The target was a ThiS family protein from Planctomycetaceae.

Target sequence: MPRVFIPPHVRRLVDGQKQIEVEGSTVEKLVSNLDAQYPGVREVLCLDGALKPGLAVAVDGSMSNRGLHQSVKQESEVHFLPAVGGG

Starting nanobody, numbered sequentially along the chain: QVQLQESGGGVVGPGGSLRLACAFSGRISDEAVMAWFRQTPGEERDFVAAIILIFGTPSYGDFVEGRFTITRDNAKNTVNLQMNFLKPEDTADYYCAANLWDDGGDYYTYWGQGTQVTVSS

All structures were computed, and the binding outcomes drawn from them were predictions rather than measurements.

## Mutant 1

On the matter of Ile52→Lys, Ser59→Gly, Asn99→Lys and Tyr108→Gly, predicted binding suffered greatly. Binder Ile52 had rested against target His79 and Leu81, Ser59 against target Gly61, and both Asn99 and Tyr108 against target Pro82. The mutant could not be placed reliably. Burying lysines and removing a ring may both have been costly, but the starting design remained the running best with no single culprit identified.

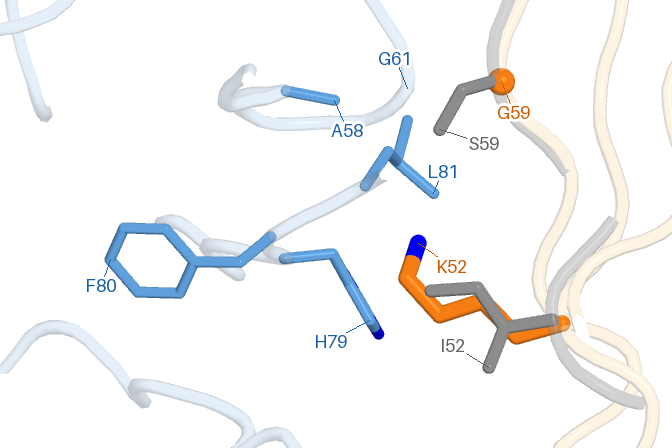
Ile52→Lys and Ser59→Gly are overlaid on the earlier pose near target Gly61, His79 and Leu81, with old side chains gray, new ones orange and target residues blue. Each close-up shows one of several predicted models, with close polar atoms joined by dashes; the text follows the consensus of the predictions, so the two can differ.

## Mutant 2

With Gly104→Ser and Asp106→Gly, the modelled grip was tighter than before. In the binder's CDR3 loop, Ser104 newly brushed target His9, while Gly106 grazed target Pro82 as well as Gly54, which the aspartate had grazed. Binder Trp101 gained target Leu81 and Tyr107 gained target Ala83, although Tyr60 lost its backbone hydrogen bond to target Met63. The swaps may have helped the loop settle, and both entered the running best.

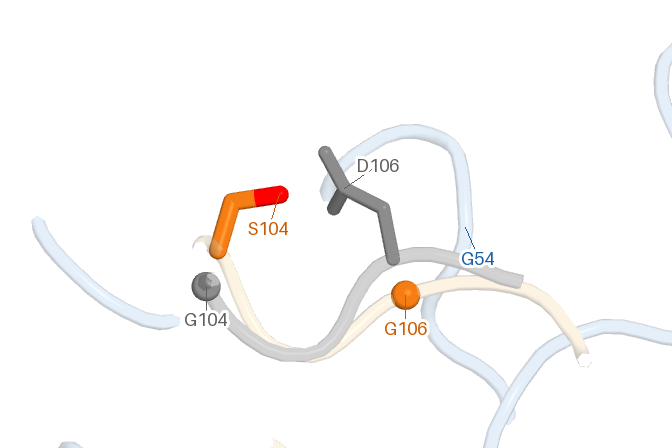
Asp106→Gly and Gly104→Ser are shown with target Gly54.

## Mutant 3

For Ser59→Lys, the direction of predicted binding was sharply downward. This CDR2 serine had sat against target Gly61 and Met63, whereas the lysine met target Val84 in a different binding pose. A long, charged side chain probably could not fit the original site, and the swap was dropped.

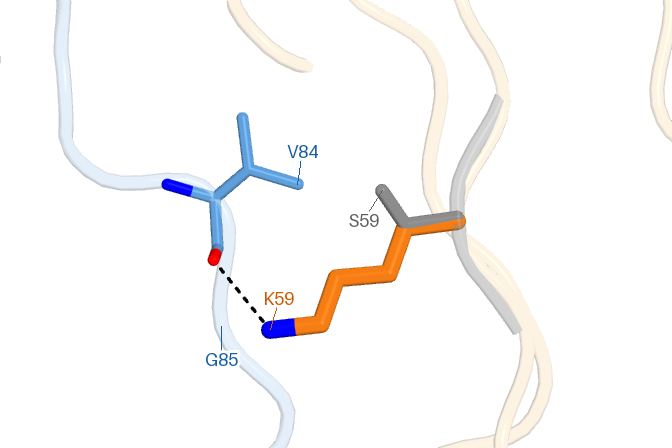
Ser59→Lys is shown near target Val84 and Gly85, with the old binder overlaid on the new pose.

## Mutant 4

Given Phe55→Leu, the binder was expected to bind less well. Its CDR2 phenylalanine had touched target Phe5, Lys18 and His79, of which leucine kept only Phe5. Binder Ile54 also lost target Lys18, and Thr57 its hydrogen bond to target His79. Gains elsewhere, including the restored Tyr60 bond, did not compensate. The broad ring seemed to span this patch better, and it stayed.

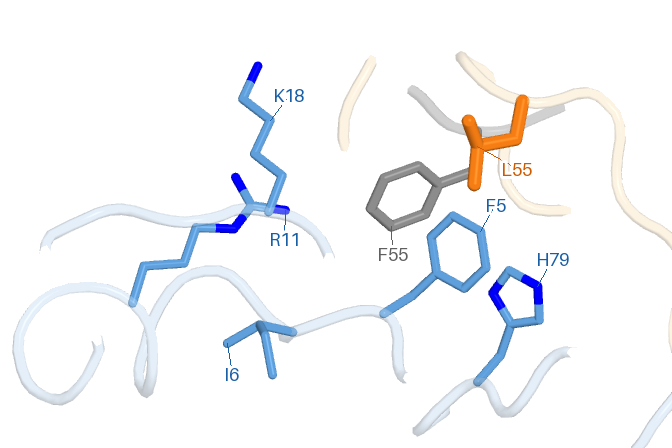
Phe55→Leu is shown among target Phe5, Lys18 and His79.

## Mutant 5

For this binder, Val33→Ile, Trp101→Ser, Ser104→Asp and Tyr108→Glu severely hindered predicted binding. No dependable pose emerged. Binder Trp101 had covered target Pro8, His9, Leu55, Leu81 and Pro82, with Val33 and Tyr108 also leaning on Pro82 and Ser104 only skimming His9. Replacing large rings with polar groups plausibly stripped the cover from this largely nonpolar surface. None of the swaps was kept.

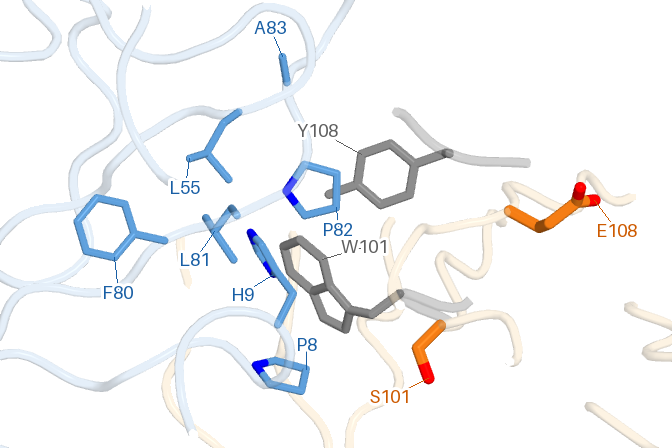
Trp101→Ser and Tyr108→Glu are overlaid on the earlier pose beside target Pro8, His9, Leu55 and Pro82.

## Mutant 6

With Ser59→Val, computed binding improved. Where the binder's serine had met target Gly61 and Met63, valine nestled against Ala58, Met63 and Leu81. Binder Tyr60 recovered its backbone bond to target Met63, while Ile52 let go of target Leu81. A compact hydrocarbon side chain apparently suited this greasy hollow, which had not accommodated lysine. Val59 joined the running best.

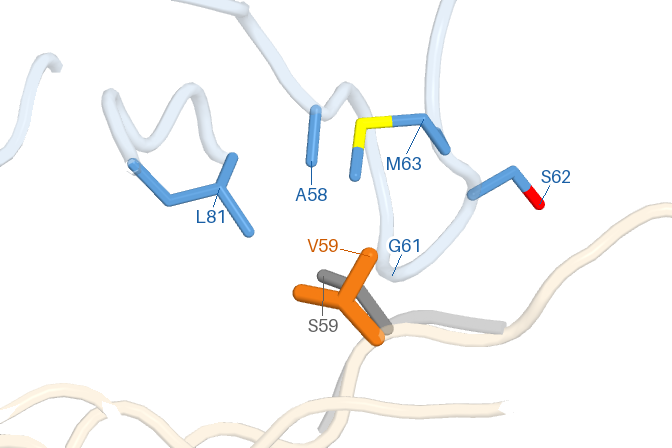
Ser59→Val is shown with target Ala58, Gly61, Met63 and Leu81.

## Mutant 7

The variant carrying Val33→Asp, Asn99→Tyr, Gly105→Gln and Tyr108→Phe had a much looser predicted grip. Binder Tyr99 still lay against target Pro82, but Asp33 hardly reached it, and Gln105 and Phe108 made no lasting contact. Binder Trp101 lost target Leu55 and Pro82, and Val59 lost target Leu81. Added charge and bulk may have disturbed the fit around the proline, and the set was discarded.

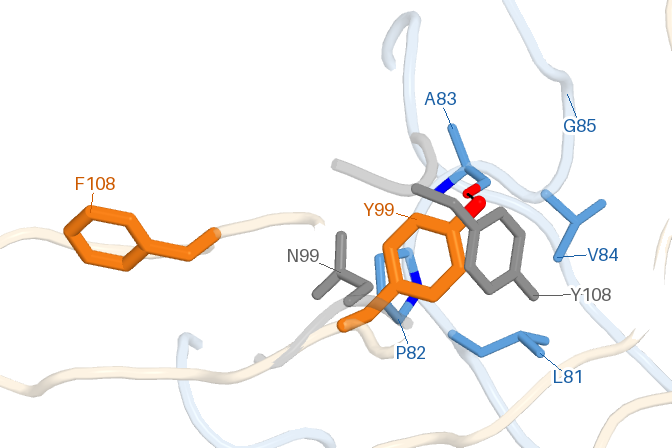
Asn99→Tyr and Tyr108→Phe are shown beside target Leu81, Pro82 and Ala83.

## Mutant 8

Under Met34→Phe, Thr57→Ser, Pro58→Thr and Asn99→Asp, predicted binding moved upward. The swapped binder positions behaved much as before: 34 stayed off the target, 57 hydrogen-bonded to target His79, 58 grazed Gly61, and 99 lay against Pro82. Elsewhere, binder Trp101 gained target Pro7 and Phe80, and Tyr108 formed a hydrogen bond to the target's Pro82 backbone. Binder Phe55 lost target His79, and Tyr107 its bond to the target's Gly54 backbone. The benefit therefore looked indirect and could not be assigned to one swap. All four entered the running best.

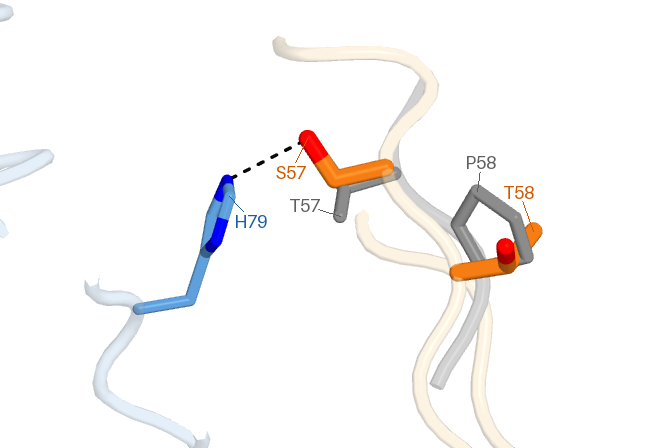
Thr57→Ser and Pro58→Thr are shown near target His79.

## Mutant 9

Given Phe55→Tyr and Trp101→Leu, the binder was predicted to bind far worse. Binder Tyr55 kept the phenylalanine's contacts and added hydrogen bonds to target Arg11 and the backbones of Ile6 and Lys18. Leu101, however, retained only target Pro8 and Pro82 from the tryptophan's wide footprint. Lost coverage probably outweighed the new bonds, although tyrosine was not tested alone. Neither swap was kept.

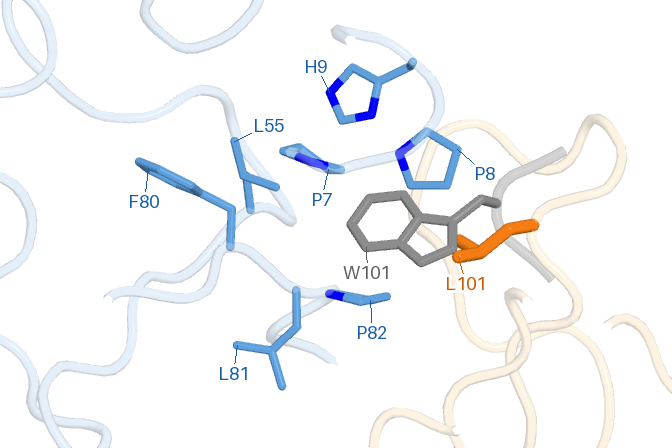
Trp101→Leu is shown among target Pro7, Pro8, His9, Leu55, Phe80, Leu81 and Pro82.

## Mutant 10

Together, Glu31→Asp, Ile54→Tyr, Phe55→Ile and Tyr108→Trp hindered modelled binding. Binder Asp31 preserved the salt bridge to target Arg11, and Trp108 still bonded to the target's Pro82 backbone. Binder Tyr54 moved to target Pro8 and Arg11, while Ile55 touched target Phe5 and His79, so both abandoned Lys18. That loss echoed Phe55→Leu and may have explained the decline. The running best stood.

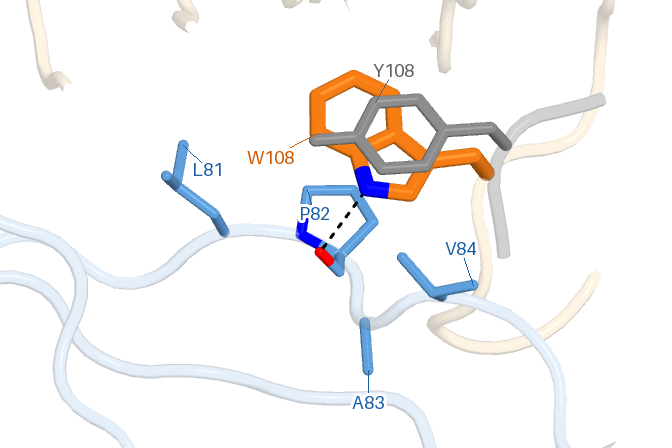
Tyr108→Trp is shown beside target Leu81, Pro82, Ala83 and Val84.

## Mutant 11

In the case of Ser57→Asp, Thr58→Leu, Asp99→Gln and Gly106→Asp, predicted binding suffered. Binder Asp57 kept the hydrogen bond to target His79 but brought its negative charge close to target Glu77. Leu58 and Gln99 matched their predecessors' contacts, Asp106 pressed on target Gly54, and Trp101 lost target Leu55 and Phe80. Charge repulsion and a less well seated tryptophan were both plausible causes, and the swaps were dropped.

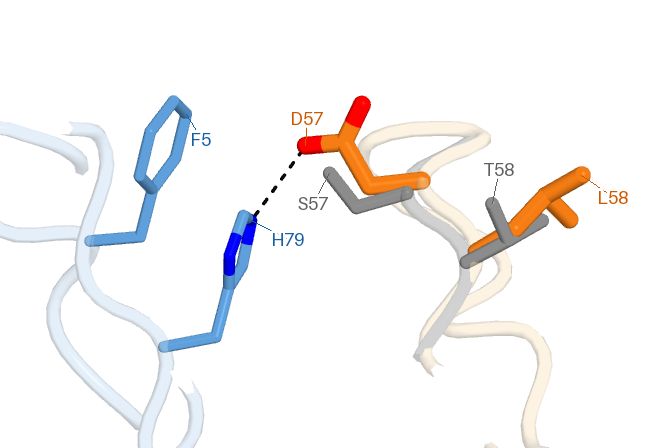
Ser57→Asp and Thr58→Leu are shown near target Phe5 and His79.

## Mutant 12

With Glu31→Trp, Ile54→Val, Gly106→Glu and Tyr107→Val, the computed grip was about as tight as before. Binder Trp31 replaced the salt bridge to target Arg11 with packing, Val54 only skimmed target Lys18, and Glu106 had no stable partner. Val107 kept target Gly54 and exchanged Val84 and Gly85 for Pro82. These positions seemed tolerant, though gains could have masked losses. The running best was unchanged.

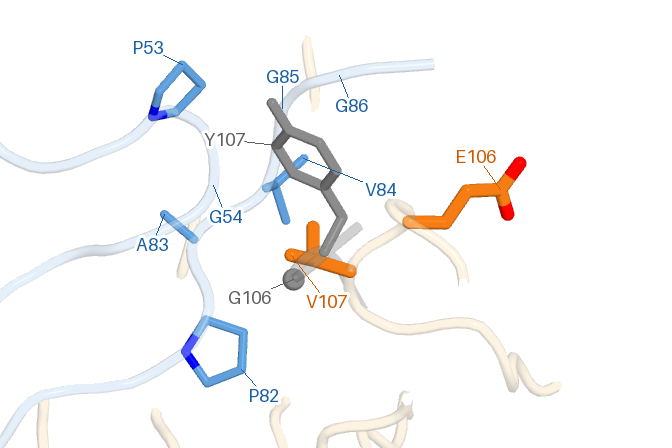
Tyr107→Val and Gly106→Glu are shown with target Gly54, Pro82, Val84 and Gly85.

## Mutant 13

For Ala50→Gly and Gly105→Asn, predicted binding showed no clear movement. Binder position 50 gave up a faint contact with target Leu81, which binder Ile52 picked up, and Asn105 grazed target Gly54 much as glycine had. Such marginal contacts probably contributed little. Neither swap was carried forward.

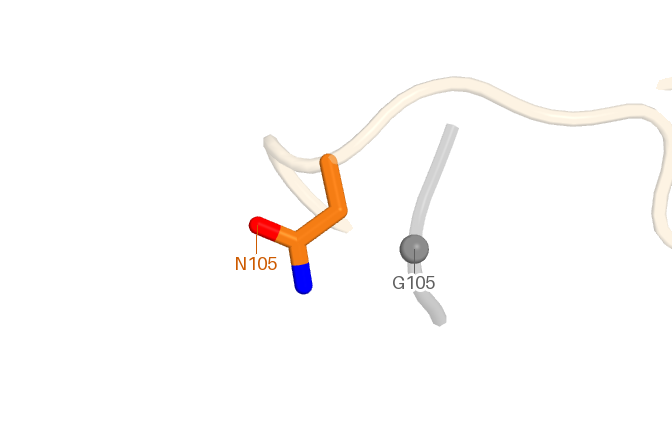
Gly105→Asn is shown with no target residue near enough to draw.

## Mutant 14

Given Val59→Ile and Gly105→Ser, the binder was expected to bind much as before. Binder Ile59 kept target Ala58 and Met63 and traded Leu81 for Gly61, while Ser105 remained at the fringe by target Gly54. The hollow seemed to accept a slightly larger branched hydrocarbon without rewarding it, and the running best stood.

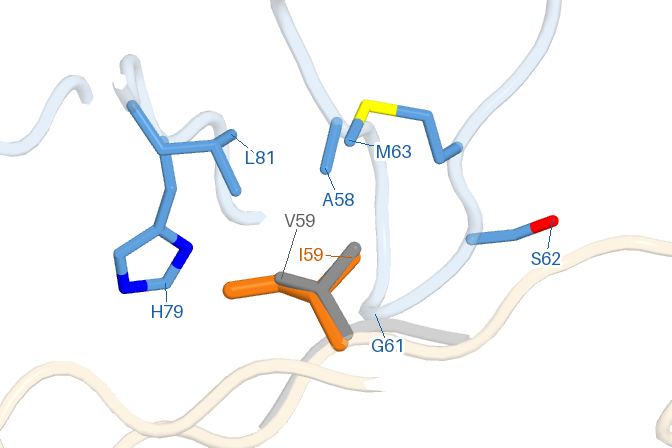
Val59→Ile is shown among target Ala58, Gly61, Met63 and Leu81.

## Mutant 15

For this binder, Gly106→Ser was roughly neutral in predicted binding. The glycine had lightly touched target Gly54, Pro82 and Ala83, whereas serine held no consistent contact. Nearby packing shifted, with binder Tyr107 gaining target Pro82 and Trp101 losing target Phe80. Glycine thus appeared dispensable here, but the swap offered no advantage and was not kept.

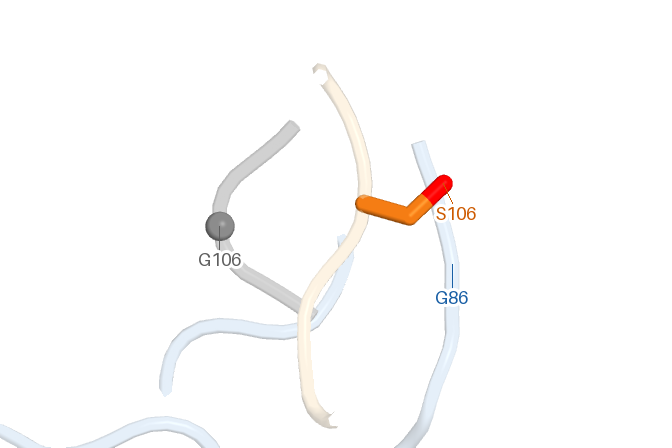
Gly106→Ser is shown near target Gly86, with the old binder overlaid on the new pose.

## Mutant 16

On the matter of Phe55→Gly and Trp101→Ser, predicted binding suffered heavily. Binder Gly55 no longer reached target Phe5 or Lys18, Ser101 held only target Pro8, and Tyr107 slipped off target Gly54 and Gly85. Removing both rings presumably left too little surface in contact, and the mutant was set aside.

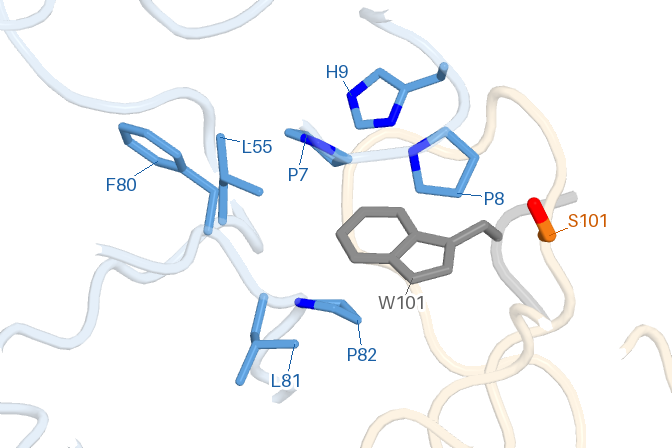
Trp101→Ser is shown with target Pro7, Pro8, His9, Leu55, Phe80, Leu81 and Pro82.

## The resulting design

Mutant 8 was the overall best, with a confidently modelled interface and far better predicted binding than the start. It carried Met34→Phe, Thr57→Ser, Pro58→Thr, Ser59→Val, Asn99→Asp, Gly104→Ser and Asp106→Gly.

Final sequence: QVQLQESGGGVVGPGGSLRLACAFSGRISDEAVFAWFRQTPGEERDFVAAIILIFGSTVYGDFVEGRFTITRDNAKNTVNLQMNFLKPEDTADYYCAADLWDDSGGYYTYWGQGTQVTVSS

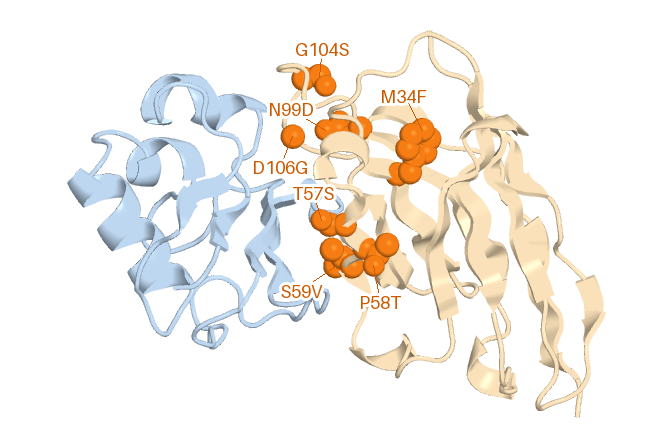
The whole final complex is shown with the target pale blue, the binder pale orange and side chains that differ from the start as orange spheres.

The predictions favored broad, close cover of the target's nonpolar surface around Pro8, Leu81 and Pro82. Binder Trp101 spanned this region, and every mutant that replaced it fared far worse, though always alongside other swaps. Val33, Asp99 and Tyr108 surrounded the target's Pro82, with Tyr108 also bonding to its backbone.

In CDR2, single swaps gave the clearest evidence: the models preferred phenylalanine to leucine at binder position 55, against target Phe5 and Lys18, and valine to serine at 59, against target Ala58, Met63 and Leu81. A small, neutral hydrogen-bonding side chain at binder position 57 suited target His79. From the framework, binder Tyr60 paired its backbone with target Gly61 and Met63, while Phe37 and Phe47 added nonpolar packing.

The predictions argued against lysine at binder position 59 and a smaller side chain at 55, and, from combined swaps only, against shrinking 101, placing charge at 33 or putting an acid near target Glu77. Binder positions 31, 50, 54 and 105 to 107 appeared to allow more freedom.